The binder covers a mixed surface on the UPF0102 protein ENS81_13935 from a Planctomycetota bacterium: a nonpolar patch where strands meet a helix and nearby loops, bordered by charged side chains. All structures and outcomes here are model predictions, not experimental results.

Target sequence: MKLSAKARAAEDAAADFLRRRGYKIAQRNFATRLGEIDIVALDDAMVVFVEVKSRSADDFGAPEVAVDKAKRARLRRVAQLFLERHNLTDMPCRFDVIALTRAPSGEGWDIELFQDAF

Starting design, a helical minibinder of 85 residues: MSERIKEILKLMLEALKNSDDLLAVVVYFIKILKNLISADIDEETREKARKVYEIFEGSSPEEFFDEDDRKLREKLIKKVEEQIE

Predicted starting complex, target first:
Amino acid sequence: MKLSAKARAAEDAAADFLRRRGYKIAQRNFATRLGEIDIVALDDAMVVFVEVKSRSADDFGAPEVAVDKAKRARLRRVAQLFLERHNLTDMPCRFDVIALTRAPSGEGWDIELFQDAF
Amino acid sequence: MSERIKEILKLMLEALKNSDDLLAVVVYFIKILKNLISADIDEETREKARKVYEIFEGSSPEEFFDEDDRKLREKLIKKVEEQIE
Repeated sequence: MKLSAKARAAEDAAADFLRRRGYKIAQRNFATRLGEIDIVALDDAMVVFVEVKSRSADDFGAPEVAVDKAKRARLRRVAQLFLERHNLTDMPCRFDVIALTRAPSGEGWDIELFQDAF
Repeated sequence: MSERIKEILKLMLEALKNSDDLLAVVVYFIKILKNLISADIDEETREKARKVYEIFEGSSPEEFFDEDDRKLREKLIKKVEEQIE
């Protein structure tokens, strides 16, 4: 199943933003039967699991970092599978959230990165 | 060049040439080099470690699993070999 053009554009923008911040993208859309991680990246030697949230400009006051408790637990299990697959279970890891809001001009994104969000 | 950095470079080459998992190689050697750079060592060894560290920071592909690992592996091998010479 392919991402919609809108979802793909947001994830592309997120990946570009992370690269400009010095992250290396290790994998996108790591999927398992337990769930999917949007972006797996390296921040130096730290493995970072990134949740990409795109927000409408109409969503005033929407929580920018909230990942509900059940989803956090699921993402931790998916992350553990990634680490086990690569023999990286001894390495530090972190969960980041990147929130993108379409700029009012219609060009580009307002991007917020929340490191170690959960 | 100290024996410690020479041994690390040899291990890195062996891993780059033989490992099935390039991501793991990259992550572990970044950690090893960062630890060495921070250690109580002579400045010549530290500077070599920094140069090697930059190989992974500057040359690593943006998406390891979505790109041709063979091309990345060959590029990294060549750059590490240049540091041994």

The binder's second helix lies across target A26, L42, F82, L88 and M91. Its third helix and the following loop reach the border, at target D44, K24, R19 and R28. Each mutant alters the binder and is compared with the best design so far.

## L23H+S60Q+F65R

L23, in helix 2, nestles among target A26, L42, F82, H86 and L88. In the binder's loop, F65 touches target A26, while S60 has no steady partner. The mutant ranks far worse, and the model cannot place it reliably. Polar side chains probably suit these nonpolar contacts poorly, though no single substitution can be blamed.

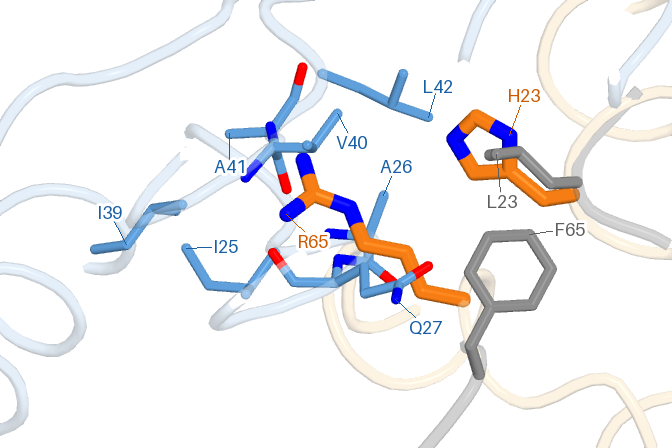
L23H and F65R overlaid on the earlier pose near target I25, A26 and L42, with old side chains gray, new ones orange and target residues blue. Each close-up shows one of several predicted models, with close polar atoms joined by dashes; the description keeps to bonds found in a majority of the models.

## L23F+E57Q

L23 occupies the nonpolar patch, and E57, in helix 3, forms a salt bridge with target K24 but lies near the like-charged D44. This pair is expected to enhance affinity and is carried forward. F23 keeps leucine's partners and adds target V47, while Q57 hydrogen bonds to target K24 and D44. Fuller packing, relief of repulsion, or both may account for the gain.

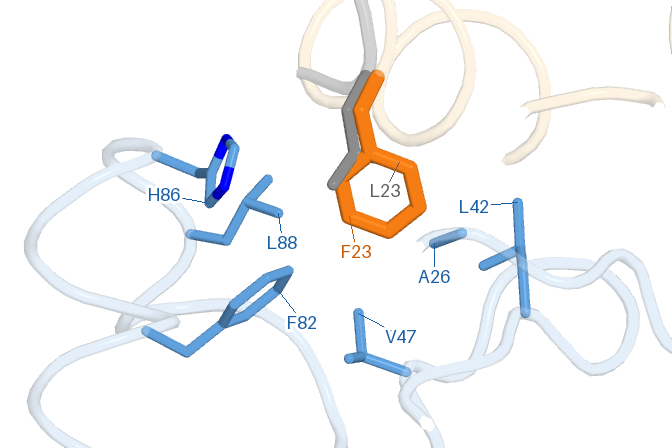
L23F among target A26, L42, V47, F82, H86 and L88.

## F23Q+E62Y

F23 fills the nonpolar patch, whereas loop residue E62 only grazes target R19. By the model, the mutant is far less likely to bind. No dependable pose emerges, plausibly because burying glutamine's amide is costly, although E62Y may contribute.

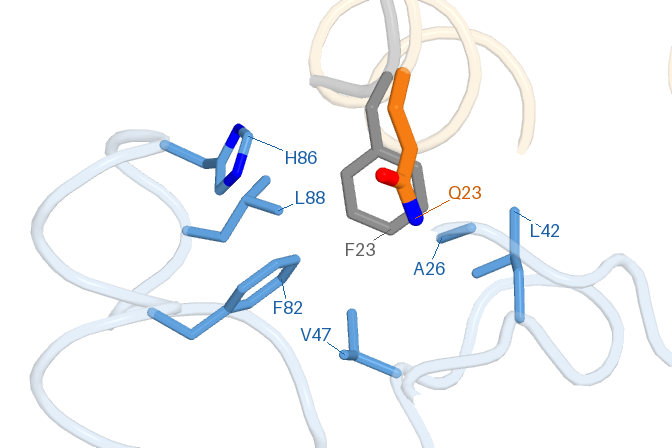
F23Q overlaid on the earlier pose, near target L42, F82 and L88.

## Y53M

Y53, in helix 3, hydrogen bonds to target D44. The substitution is predicted to destabilize the complex. M53 holds no steady contact, and binder F23 loses target V47. Methionine has no hydroxyl to offer the carboxylate, which likely explains the loss.

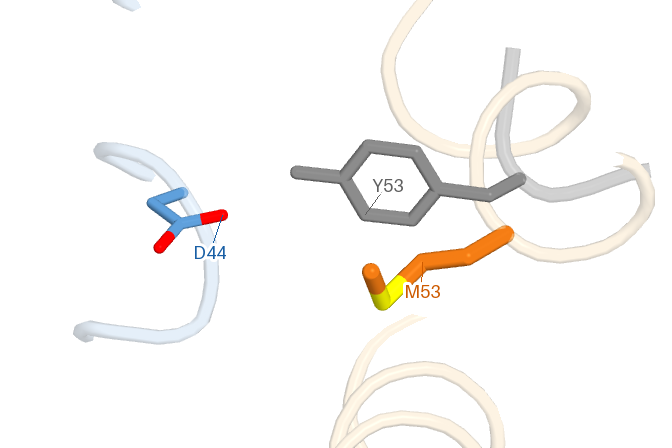
Y53M beside target D44.

## F23M+K31E

In helix 2, F23 sits in the nonpolar patch and K31 rests against target M91. The result is inferior by the score. M23 keeps most of the ring's partners but misses target V47, and E31 still touches target M91. Poorer filling may matter, as may added negative charge facing a surface with acidic residues.

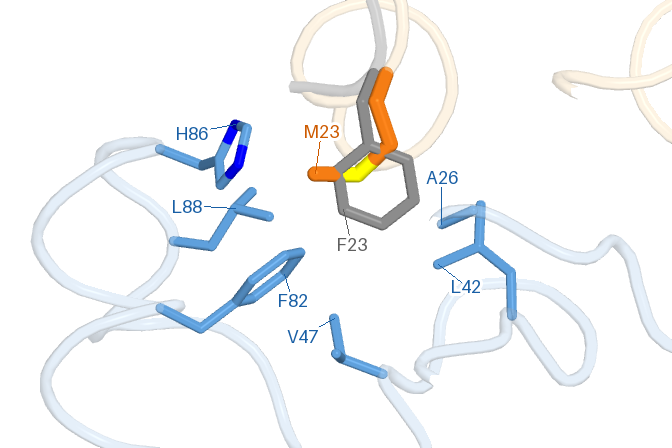
F23M near target L42, V47 and F82.

## A24V+Y28L

A24, in helix 2, brushes target H86 and L88. One turn along, Y28 lies against target L88 and M91 and hydrogen bonds to D90 and the N87 backbone. A large drop in affinity is expected, and the binder finds no convincing placement. Crowding by valine or loss of the tyrosine's hydrogen bonds could be responsible.

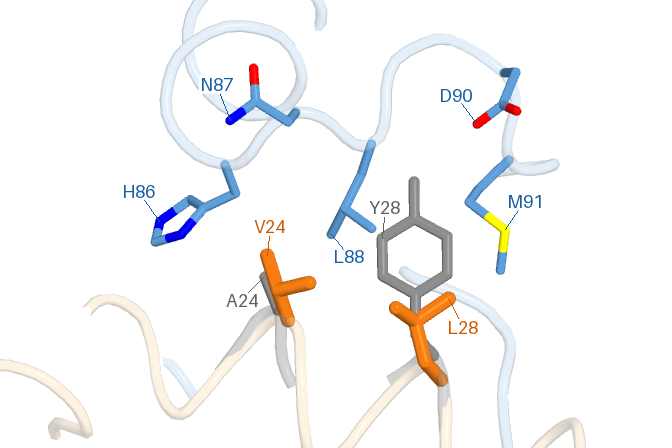
A24V and Y28L near target H86, N87, L88, D90 and M91.

## V27A+E74R

V27, in helix 2, touches target L42, L88 and M91, while E74, in helix 4, has no lasting contact. The mutant ranks better and becomes the best design so far. A27 touches only target L42, and R74 stays unengaged. Binder K31 gains a hydrogen bond to the target's D90 backbone as binder Y28 loses its bond to D90. A smaller side chain may let the helix settle more comfortably, but an effect of E74R cannot be excluded.

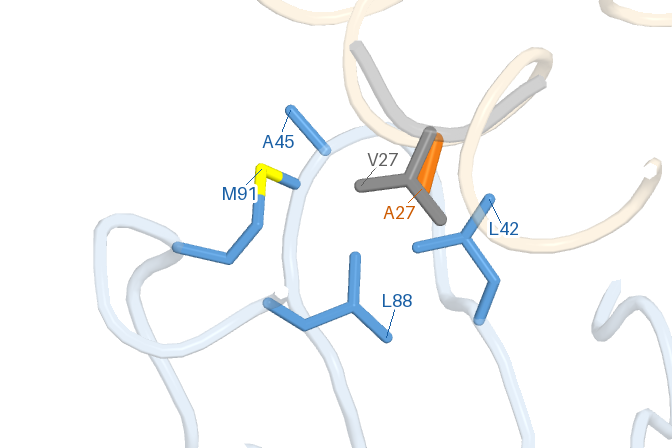
V27A facing target L42, A45, L88 and M91.

## K34I+F64V

K34, in helix 2, forms a salt bridge with target D44, and loop residue F64 leans on target K24. Together the substitutions are expected to reduce affinity. I34 still touches target D44 but cannot pair with its charge, and V64 merely skims target R19 and I25. Either loss could account for the decline.

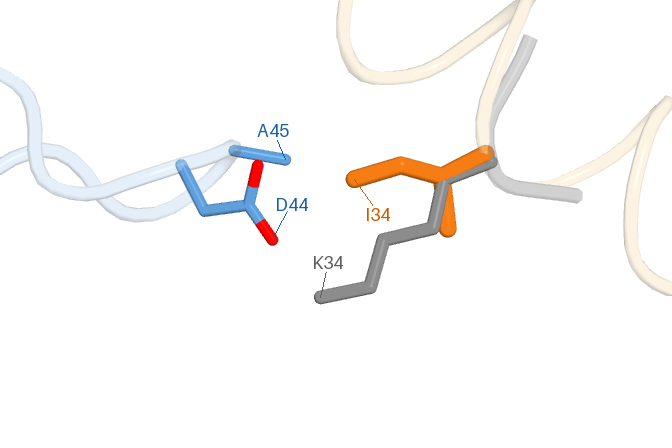
K34I beside target D44 and A45.

## A27N+Y53W+F64M

A27 meets target L42, Y53 hydrogen bonds to target D44, and F64 contacts target K24. This combination is far inferior by the score, and its pose is uncertain. Possible causes include a polar amide against the nonpolar patch and the missing tyrosine hydroxyl.

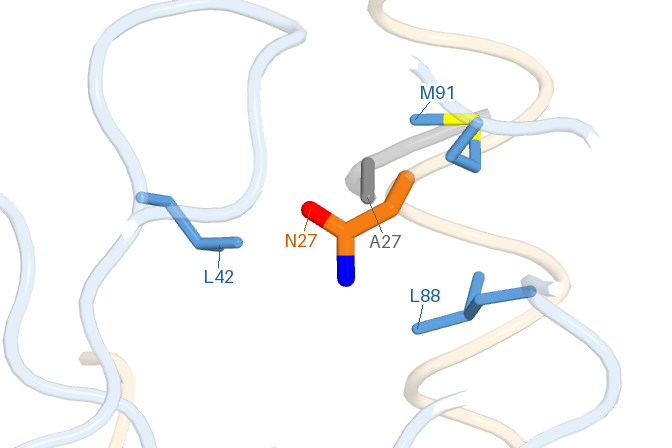
A27N near target L42, L88 and M91.

## A27R

The methyl group of A27 rests on target L42. Arginine here is predicted to destabilize the complex severely, leaving no reliable pose. As the only change, it suggests that this site cannot accommodate a long, charged side chain.

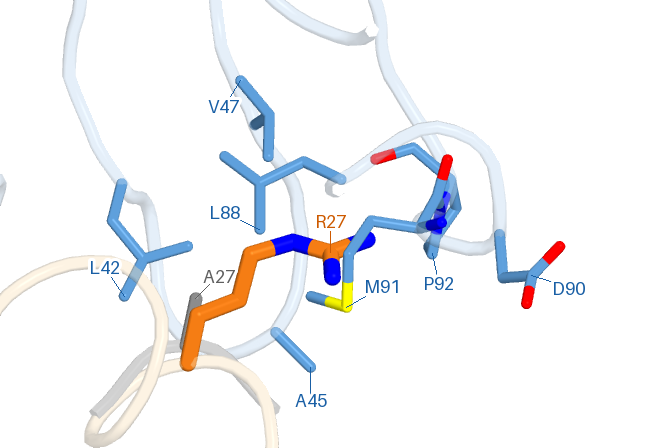
A27R overlaid on the earlier pose, near target L42, V47, L88 and M91.

## Q57N

Q57 hydrogen bonds to target K24 and D44 through its side chain, and to K24 through its backbone too. The mutant ranks about the same, so glutamine stays. N57 loses only the side-chain bond to target K24, which therefore seems dispensable.

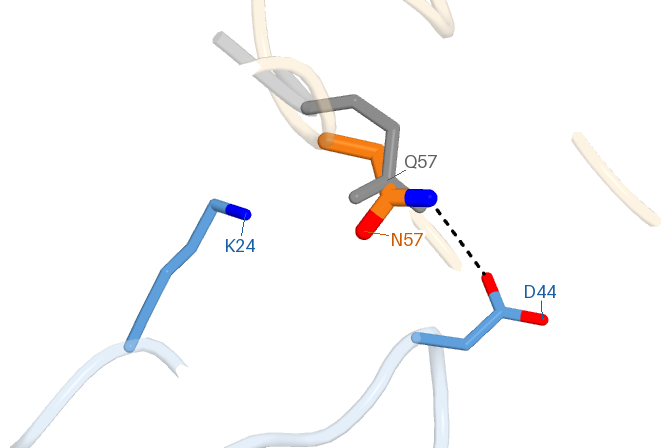
Q57N with target K24 and D44.

## Y28K+K31L+D66A

Y28 spreads over target N87, L88, D90 and M91, bonding to the N87 backbone. K31 touches target M91 and bonds to the D90 backbone, while loop residue D66 has no steady partner. The trio is predicted to stabilize the complex and is kept. K28 preserves the bond to target N87 and the contact with L88, L31 spans target A45 and M91, and A66 remains unengaged. Leucine plausibly suits its nonpolar partners, but its share of the gain is unknown.

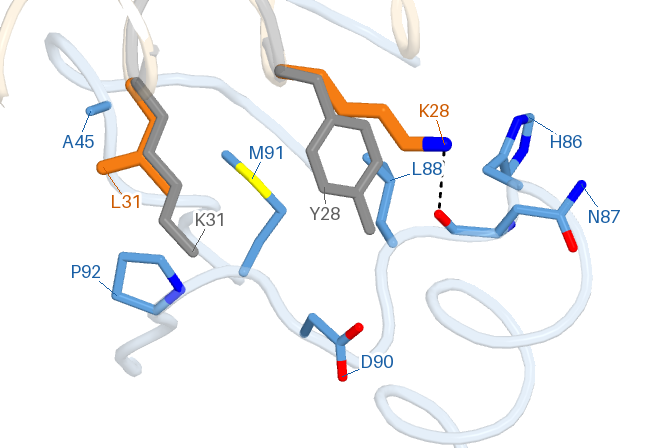
Y28K and K31L near target A45, N87, L88 and M91.

## Q83Y

Q83, in helix 4, makes no persistent contact with the target. The mutant ranks worse. Y83 makes none either, and although binder E62 loses its contact with target R19, the interface offers no clear explanation.

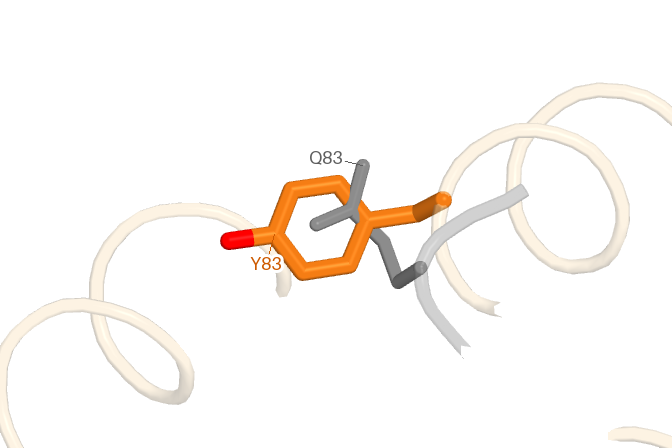
Q83Y, with no target residue near enough to draw.

## L31Y+F64L

L31 touches target A45 and M91. F64 now lies against target K24 and A26 and makes a backbone-to-backbone hydrogen bond with I25. The model finds this mutant less likely to bind. Y31 adds target P92, but L64 has no steady contact, so the loop's weakened hold may outweigh anything the larger ring brings.

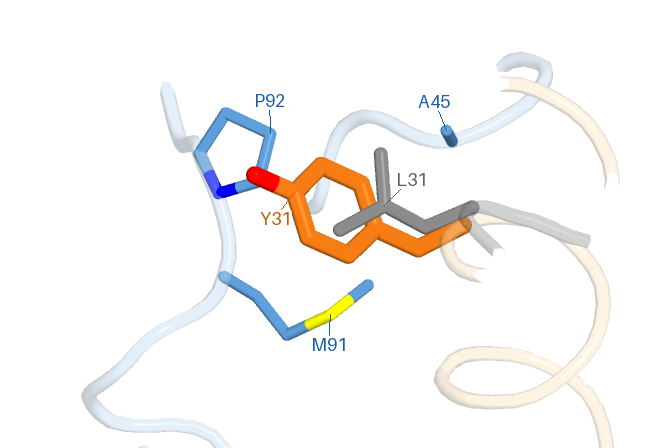
L31Y beside target A45, M91 and P92.

## A27V+F64Y

A27 touches target L42, and F64 lies along the target strand from K24 to A26. The pair ranks far worse. V27 adds target L88, while Y64 loses steady contact with the strand. Since earlier best designs tolerate valine at 27, the added hydroxyl at 64 is a reasonable suspect, though the effects are not separated.

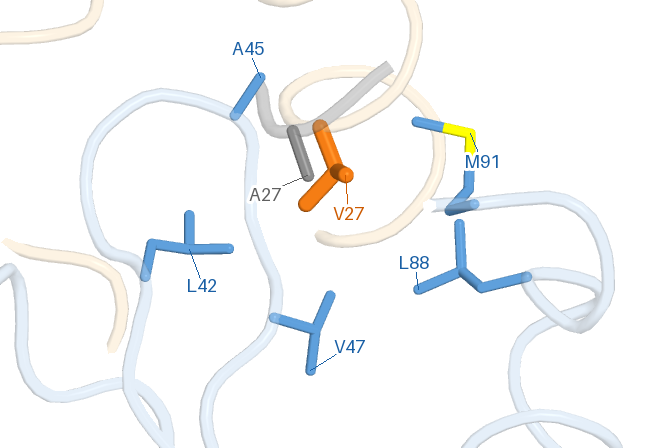
A27V near target L42, L88 and M91.

## A49M

A49, in helix 3, has no steady contact with the target. The mutant is superior by the score and is carried forward. M49 has none either, so contacts do not explain the gain; better packing within the binder is one possibility.

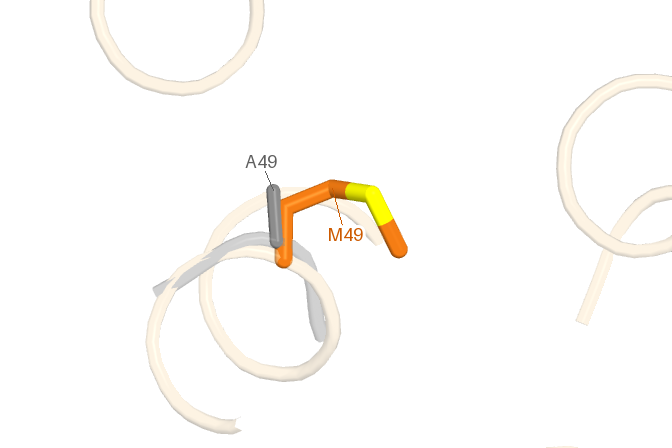
A49M, with no target residue close enough to show.

## A27Y

A27 faces target L42 from helix 2. With tyrosine there, the model makes binding far less likely and gives no trustworthy pose. Tyrosine is uncharged yet fares like arginine, which points to bulk as a shared problem.

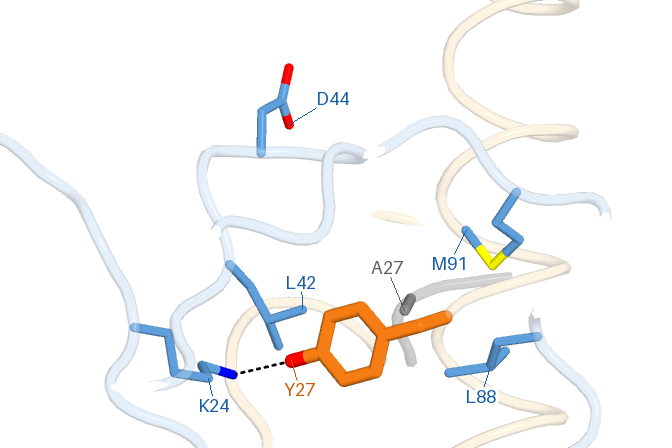
A27Y near target K24, L42, D44, L88 and M91.

## V26H+L31T+E63Y

In helix 2, V26 touches target K24, and L31 touches target A45 and M91. Loop residue E63 lies along target I25, Q27 and R28, bonding to the R28 backbone. These substitutions are expected to reduce affinity sharply. H26 and T31 make only glancing contacts, Y63 retains just target R28, and binder F64 loses its backbone bond to target I25. Helix and loop appear to loosen together.

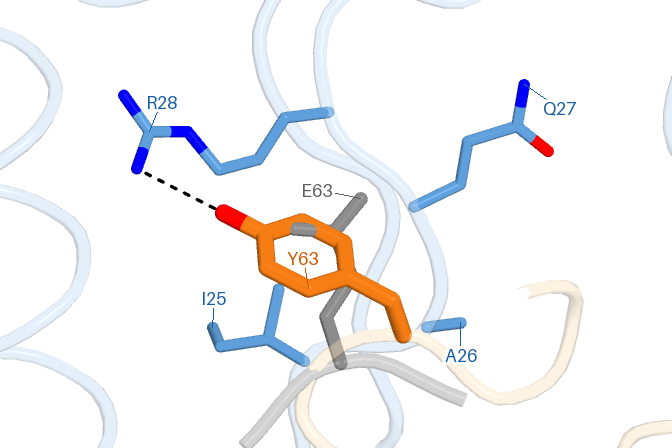
E63Y beside target I25, A26, Q27 and R28.

## The resulting design and its target

The best design overall is the one that introduces A49M. It carries L23F+V27A+Y28K+K31L+A49M+E57Q+D66A+E74R and ranks far better than the start.

Final sequence: MSERIKEILKLMLEALKNSDDLFAVVAKFILILKNLISADIDEETREKMRKVYEIFQGSSPEEFFAEDDRKLRRKLIKKVEEQIE

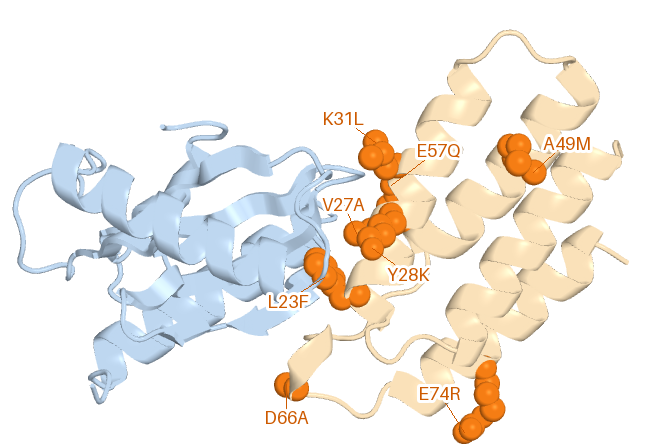
The final complex, with the target pale blue, the binder pale orange and side chains that differ from the start as orange spheres.

The predictions favor a helix that fits closely over the target's nonpolar patch. On the binder, this means phenylalanine at 23 against target A26, L42, F82 and L88, a small alanine at 27 over target L42, and leucine at 31 against target A45 and M91. Either lysine or tyrosine at 28 can bond to the target's N87 backbone.

At the border, they favor hydrogen bond donors around target D44: binder K34 with its positive charge, Y53 with its hydroxyl, and a neutral amide at 57. Binder D21 bonds to target H86, and the binder's E63, F64 and F65 follow the target strand from K24 to R28, the two phenylalanines supplying both ring packing and backbone hydrogen bonds.

The clearest things to avoid, each shown by single substitutions, are bulk at 27 and loss of the tyrosine at 53. With less certainty, because the evidence comes from combined changes, the predictions also disfavor polar residues at 23, removing the charge at 34, and replacing the phenylalanine at 64.